Redesigning a minibinder against a red algal cupin domain

The target is the (S)-ureidoglycine aminohydrolase cupin domain-containing protein from Rhodymeniophycidae.

Target sequence: MAFVLSPGVAPRRFSVSVSPQKNTRFVLANARQPARMSVQEKAIEKGGGMKVIKAADENVIAELGCRSWDKWGCEPSTFDWTYSDDEICLVLEGDFTVKPADGSDSMDVQAGDIAFFPKGMSCVWEVRKAVDKHFLFGKSL

Starting binder sequence: QEFDESKLNADEKLVLEMMRAADKFFEKEQYETALYMFMHIERFLEDENVEVSDEIIEEFERKFEEVKEKLEEQ

Structure prediction before any mutation:
């Protein structure tokens, strides 16, 4: 994995490599607490297998650990993209639309949203306001 | 490009396609977008089931380092 370790410009966005914050597994002797909607149940499905949680509250952000993830951003632009892995993100700043190439429902994303993009989806990003987001590969909603 | 695509497996074709897309942004001096594309390539190459020749990995590593250098110059 030597080529993974060069966070040069990324540190300006306060990149955090995935750290092993492995919590001890809880013993099942206690019955499961009364259920809240899971993070997965709060997500709204969009085209291409995308999902979004609009204006995610802090308990969702904390449960997912979003603020410890790497950061990325870009200026307004339009570009084609194909996802090589699942990606989930928390958008701190930005306003953009992701349009699946298959013509299914587009997803609008703005500051405060958590968005999921599935591996293998081809799409167009249309960025209207500069993006600043936390992101993590290999995780879904 | 230097690689004979008729002899490449699907993983190699995908990496080369992603690198070509990243190169277009690099040529336009859109280095943050190019970086993001290289980070996706890096993640793809970390998968133990992915088979990509050392020659293509070396080309990727050279390009990834180049975009990082450009961003550090800004």
């Amino acid at each position: 994995m030597a080529f993974v370790l060069s966070p040069g410009v990324a540190p300006r966005r306060f990149s955090v490599s995935v750290s092993p914050q492995k919590n001890t597994r809880f013993v099942l002797a206690n019955a499961r607490q009364p259920a809240r909607m899971s993070v997965q149940e709060k997500a709204i499905e969009k085209g291409g297998g995308m999902k979004v949680i609009k204006a995610a509250d802090e308990n969702v952000i904390a449960e997912l650990g979003c603020r410890s993830w790497d950061k990325w951003g870009c200026e307004p632009s339009t570009f084609d993209w194909t996802y090589s892995d699942d990606e989930i993100c928390l958008v701190l700043e930005g306003d953009f639309t992701v349009k699946p190439a298959d013509g299914s429902d587009s997803m609008d994303v703005q500051a405060g949203d958590i968005a999921f993009f599935p591996k293998g989806m081809s799409c167009v990003w249309e960025v209207r306001k500069a993006v600043d987001k936390h992101f993590l590969f290999g995780k879904s909603l | 490009q230097e690689f004979d695509e008729s002899k490449l497996n699907a993983d190699e074709k995908l990496v080369l396609e992603m690198m070509r897309a990243a190169d277009k942004f690099f040529e336009k001096e859109q280095y943050e977008t190019a970086l993001y594309m290289f980070m996706h390539i890096e993640r793809f190459l970390e998968d133990e089931n992915v088979e990509v020749s050392d020659e293509i990995i070396e080309e990727f590593e050279r390009k990834f380092e180049e975009v990082k250098e450009k961003l550090e110059e800004q």

All structures and outcomes here are computed predictions, and none has been tested by experiment.

Step 1. M39E with R43K scores below the starting design, our first parent. In the parent, both residues sit on the binder's second helix: M39 lies against the target's F135 and F137, while R43 rests on F137 and forms a salt bridge with the target's D85. The variant cannot be placed on the target with confidence. Glutamate brings a charge to an aromatic patch, and lysine keeps arginine's charge but lacks its flat, branched end. Either could be responsible, and neither is kept.

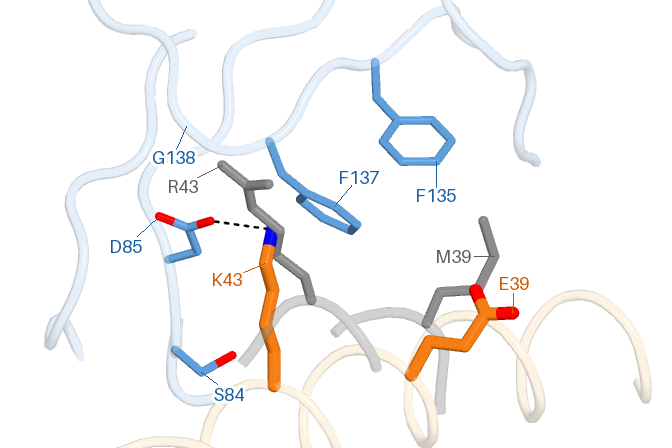
M39E and R43K near the target's D85, F135 and F137, with old side chains in gray, new ones in orange and target residues in blue. Throughout, dashed lines are the polar contacts of just the one model drawn; the text follows the consensus of the predictions, so the two can differ.

Step 2. E46S scores level with the parent. Position 46 lies farther along the second helix, and neither glutamate nor serine holds a steady contact with the target. The pose moves, but the acidic side chain seems to add little here. The parent stays.

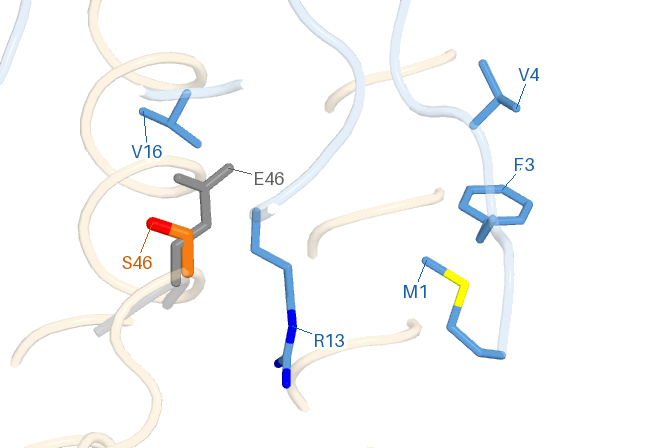
E46S, with the target's M1, F3, V4, R13 and V16.

Step 3. L45I with L71I leaves predicted binding essentially unchanged. These positions, on the second and third helices, have no lasting contact with the target before or after, and each replacement only moves a branch within a hydrophobic side chain. As the pose shifts, the binder's Y36 picks up the target's W81, which brings no evident gain here. The pair is dropped.

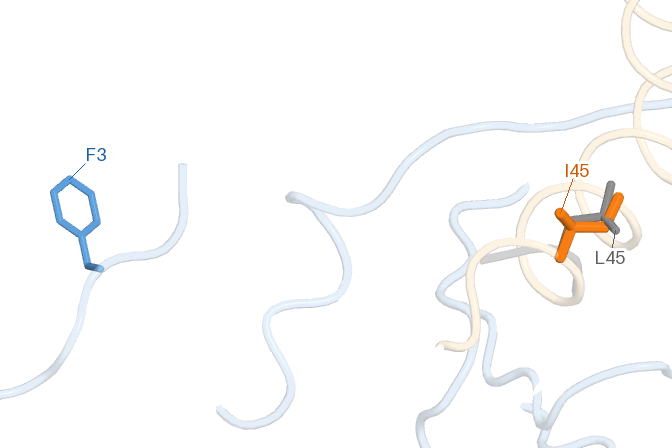
L45I, shown with the target's F3.

Step 4. E65S scores about the same as the parent. The binder settles a little differently, but this third-helix position stays out of steady contact with either side chain. Removing its charge appears to cost nothing and gain nothing, so E65 remains.

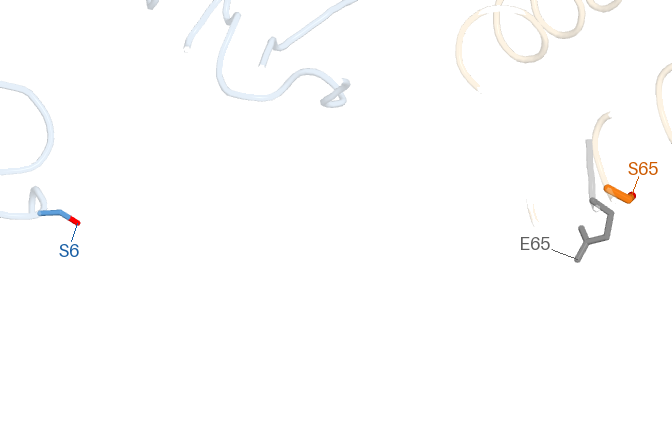
E65S, shown with the target's S6.

Step 5. M18W with Y36D is predicted to impair binding. In the parent, M18 on the first helix only grazes the target's S84. Y36 on the second helix does much more, lying against the target's W72, E87 and K133 and hydrogen bonding to the latter two. The variant has no reliable pose. Aspartate gives up the ring and brings a negative charge near E87, a plausible cause, though the bulky tryptophan could also interfere. Both are discarded.

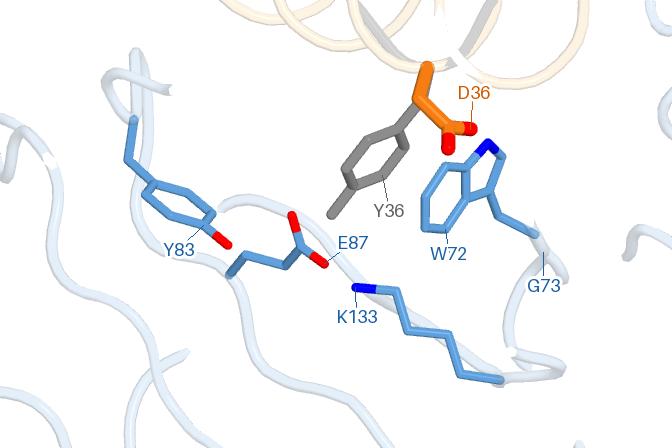
Y36D, with the variant laid onto the parent's pose, among the target's W72, G73, Y83, E87 and K133.

Step 6. E46L with E65L makes no real difference to predicted binding. The two glutamates already tried as serine now become hydrophobic, and again the pose shifts without either position engaging the target. Leucine generally pays off when it has a surface to bury against, and it apparently finds none on the target here. The parent is unchanged.

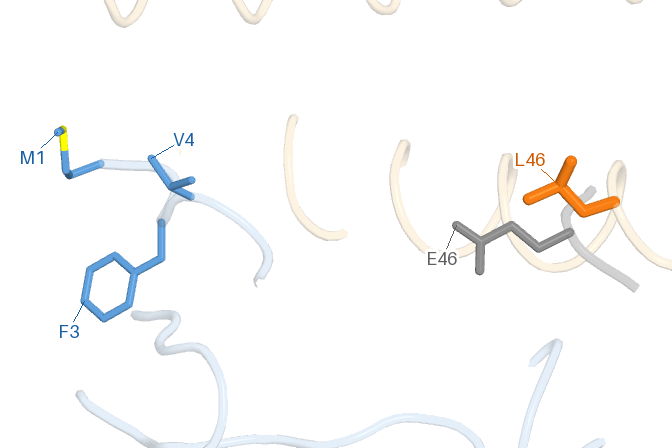
E46L, with the target's M1, F3 and V4.

Step 7. F25L with E42L scores on a par with the parent. F25, on the first helix, leans on the target's F79, and leucine keeps that contact in a shifted pose. Position 42, on the second helix, makes no steady contact either way. This suggests that F79 can accept an aliphatic partner in place of a ring, but the pair offers no advantage and is not kept.

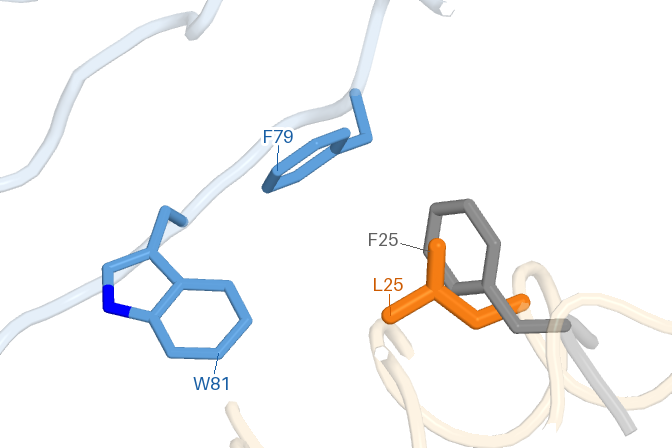
F25L beside the target's F79 and W81.

Step 8. F60L with E72L neither improves nor impairs predicted binding. Both positions are on the binder's third helix, and neither the old residues nor the leucines meet the target consistently. The pose changes, the smaller side chain at 60 seems tolerated, and we keep the same parent.

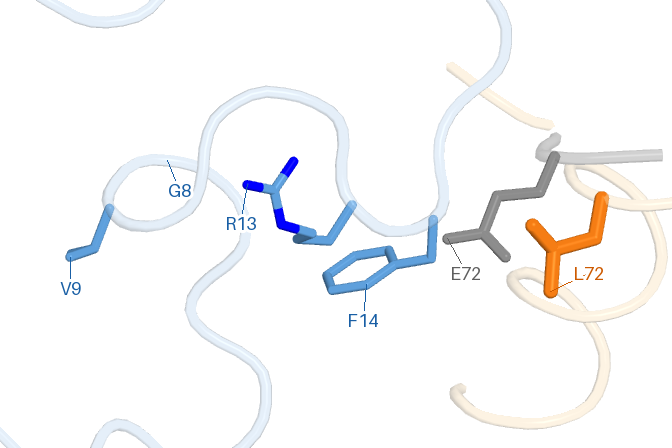
The binder's E72L, with the target's G8, V9, R13 and F14.

Step 9. Y36F with E42W scores below the parent. Phenylalanine keeps the ring at 36 but lacks the hydroxyl that lets tyrosine hydrogen bond to the target's E87 and K133. Tryptophan adds bulk at 42, which had no steady target contact. No dependable pose emerges, and the pair is rejected. Steps 5 and 9 together suggest that the whole tyrosine matters, although each also introduces a tryptophan that could share the blame.

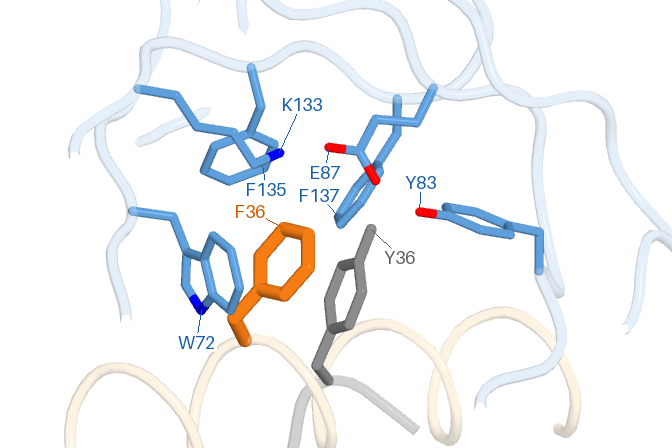
Y36F among the target's W72, Y83, E87, K133, F135 and F137.

Step 10. F60V with F64Y is predicted to improve binding. Both lie on the third helix, with no steady target contact before or after. The pose shifts, and the binder's E32 now rests against the target's C74. A smaller residue at 60 and an added hydroxyl at 64 may alter how the helices sit together, but the contacts do not establish a cause or separate the two replacements. Both go into the new parent.

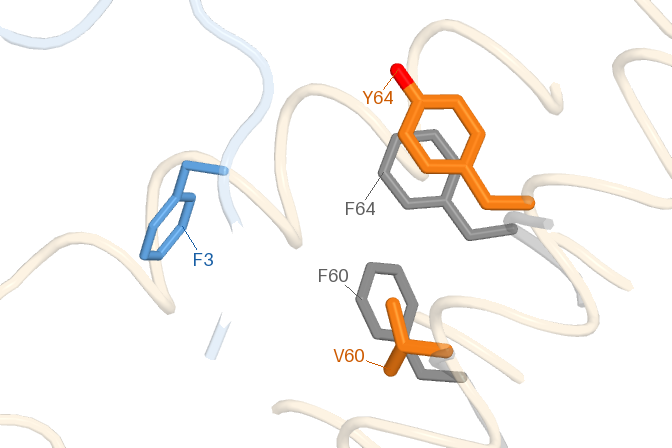
F60V and F64Y, shown with the target's F3.

Step 11. M18L with F25I scores above that parent. The first helix finds a new seat: where M18 touched the target's S84, L18 lies against W81 and T82, and where F25 had come to rest on W81, I25 meets F79. The binder's A21 also gains contact with W81, and its M37 regains F79. Compact, branched side chains probably let the helix fit more closely along this aromatic strand. We cannot divide the credit, and both replacements are carried forward.

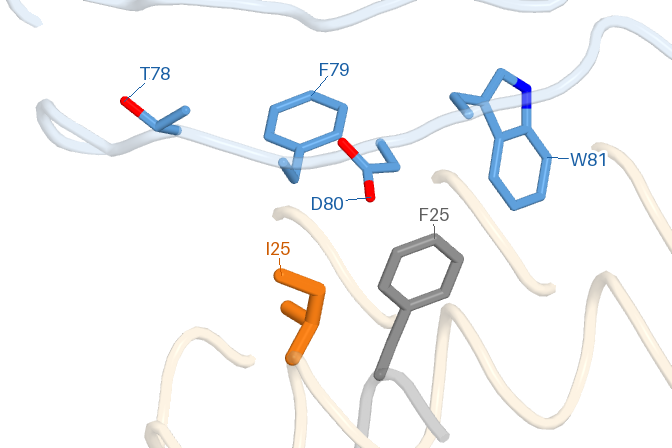
F25I beside the target's T78, F79, D80 and W81.

Step 12. H40S scores far above the parent. Histidine, in the middle of the second helix, contacts the target's W81, Y83 and F137, with a hydrogen bond to E87 and a backbone hydrogen bond to S84. Serine gives up Y83 and E87, stays against W81 and F137, and hydrogen bonds to S84. Nearby, the binder's Y36 leaves the target's K133 and gains W81 and F137, while the binder's M39 loses F137. The likely reading is that histidine crowds this spot, and that a small polar residue lets Y36 settle among the target's rings. Here the gain belongs to a single replacement, and S40 joins the parent.

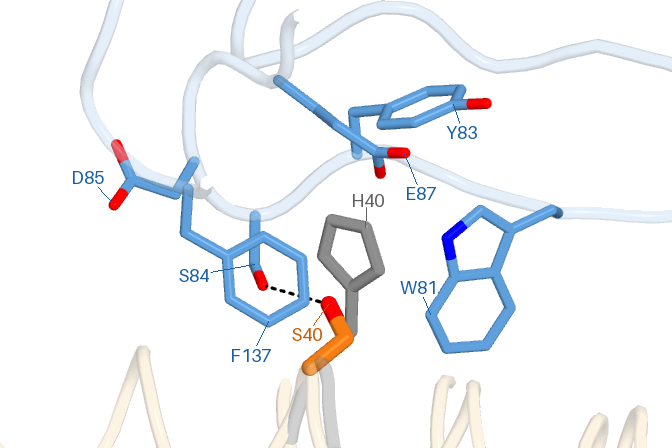
H40S among the target's W81, Y83, S84, D85, E87 and F137.

Step 13. I25F with E46N is predicted to impair binding severely. The restored phenylalanine touches the target's F79, as isoleucine does, and position 46 still has no steady partner. However, the binder's T33 loses F79 and its S40 loses W81. Polar contacts appear, with hydrogen bonds from Y36 to the target's K133 and from S40 to S84 through the backbone, and a salt bridge from the binder's D47 to the target's K119. These evidently do not compensate. The larger ring may disturb packing along the strand in this parent, though it is not tested alone. Neither replacement is kept.

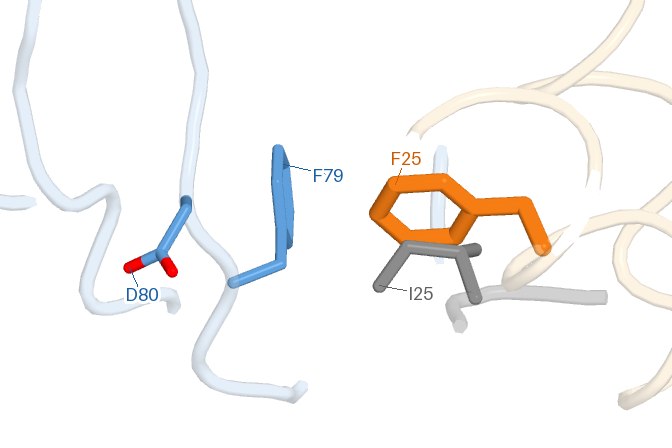
I25F beside the target's F79 and D80.

Step 14. R43M with V50T scores below the parent. Methionine keeps the contact with the target's F137 and reaches its K22, but cannot form the salt bridge with D85. Position 50, in a binder loop, has no steady target contact as valine or threonine. The pose shifts and the binder's Y36 loses W81. The missing charge pair is the most natural explanation, although V50T may contribute, and the parent stands.

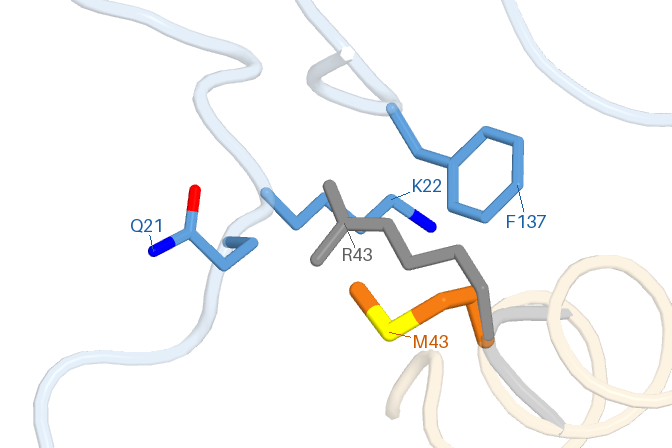
R43M, with the parent laid onto the new pose, near the target's Q21, K22 and F137.

Step 15. K24M with E46N is predicted to impair binding. Neither position 24 on the first helix nor 46 on the second holds a target contact, before or after. Even so, the binder's Y36 again loses the target's W81. Any effect of removing these charges is presumably indirect, and the pair is set aside.

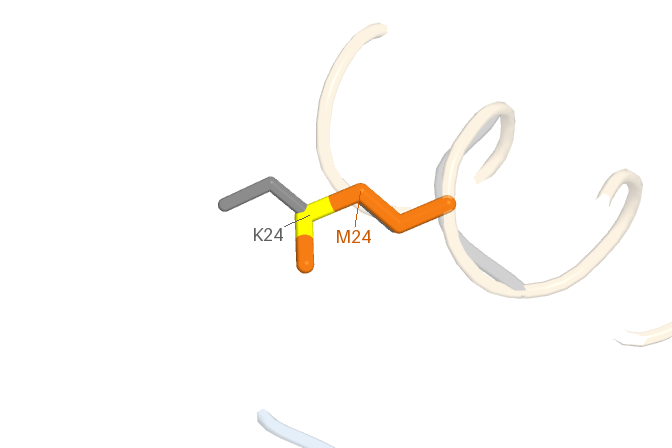
K24M in the variant that also carries E46N, with no target residue close enough to draw.

Step 16. K24M alone scores far below the parent. Methionine, like lysine, has no steady target contact, yet the pose shifts and the binder's Y36 comes away from W81. Lysine may help maintain the binder's shape or charge balance, but the contacts explain neither the size of the drop nor why it is milder with E46N present. K24 is retained.

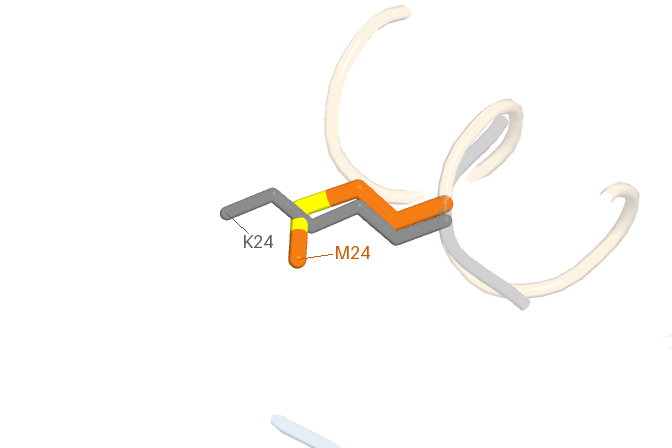
K24M as a single replacement, with no target residue close enough to draw.

The best design is the one from step 12, carrying M18L, F25I, H40S, F60V and F64Y. It scores far above the starting design, and its interface is predicted with confidence.

Final binder sequence: QEFDESKLNADEKLVLELMRAADKIFEKEQYETALYMFMSIERFLEDENVEVSDEIIEEVERKYEEVKEKLEEQ

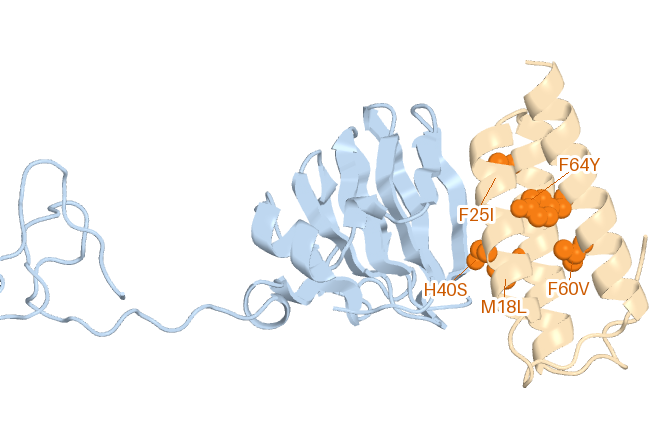
The final complex, with the target in pale blue, the binder in pale orange and the side chains that differ from the start as orange spheres.

For this target, the predictions favor a binder that covers the aromatic strand residues F79 and W81 with modestly sized side chains: L18, A21 and I25 from the first helix, and T33 and M37 from the second. The clearest preference is for small, polar serine over histidine at binder position 40, where it hydrogen bonds to the target's S84. Beside it, tyrosine at 36 suits the site, with its ring against the target's W72, W81 and F137 and its hydroxyl bonded to E87.

Around that center, the favored binder keeps hydrophobic M39 on the target's F135, arginine at 43 paired with D85 and lying on F137, F44 against S84, and a backbone hydrogen bond from E32 to W72. Away from the interface, the predictions support V60 with Y64, and lysine over methionine at 24. They caution against acidic residues at 36 or 39, losing the tyrosine hydroxyl or the arginine, and returning a ring to 25, though each of those warnings rests on paired replacements. Extra polar contacts appear to be a poor trade for close packing on F79 and W81.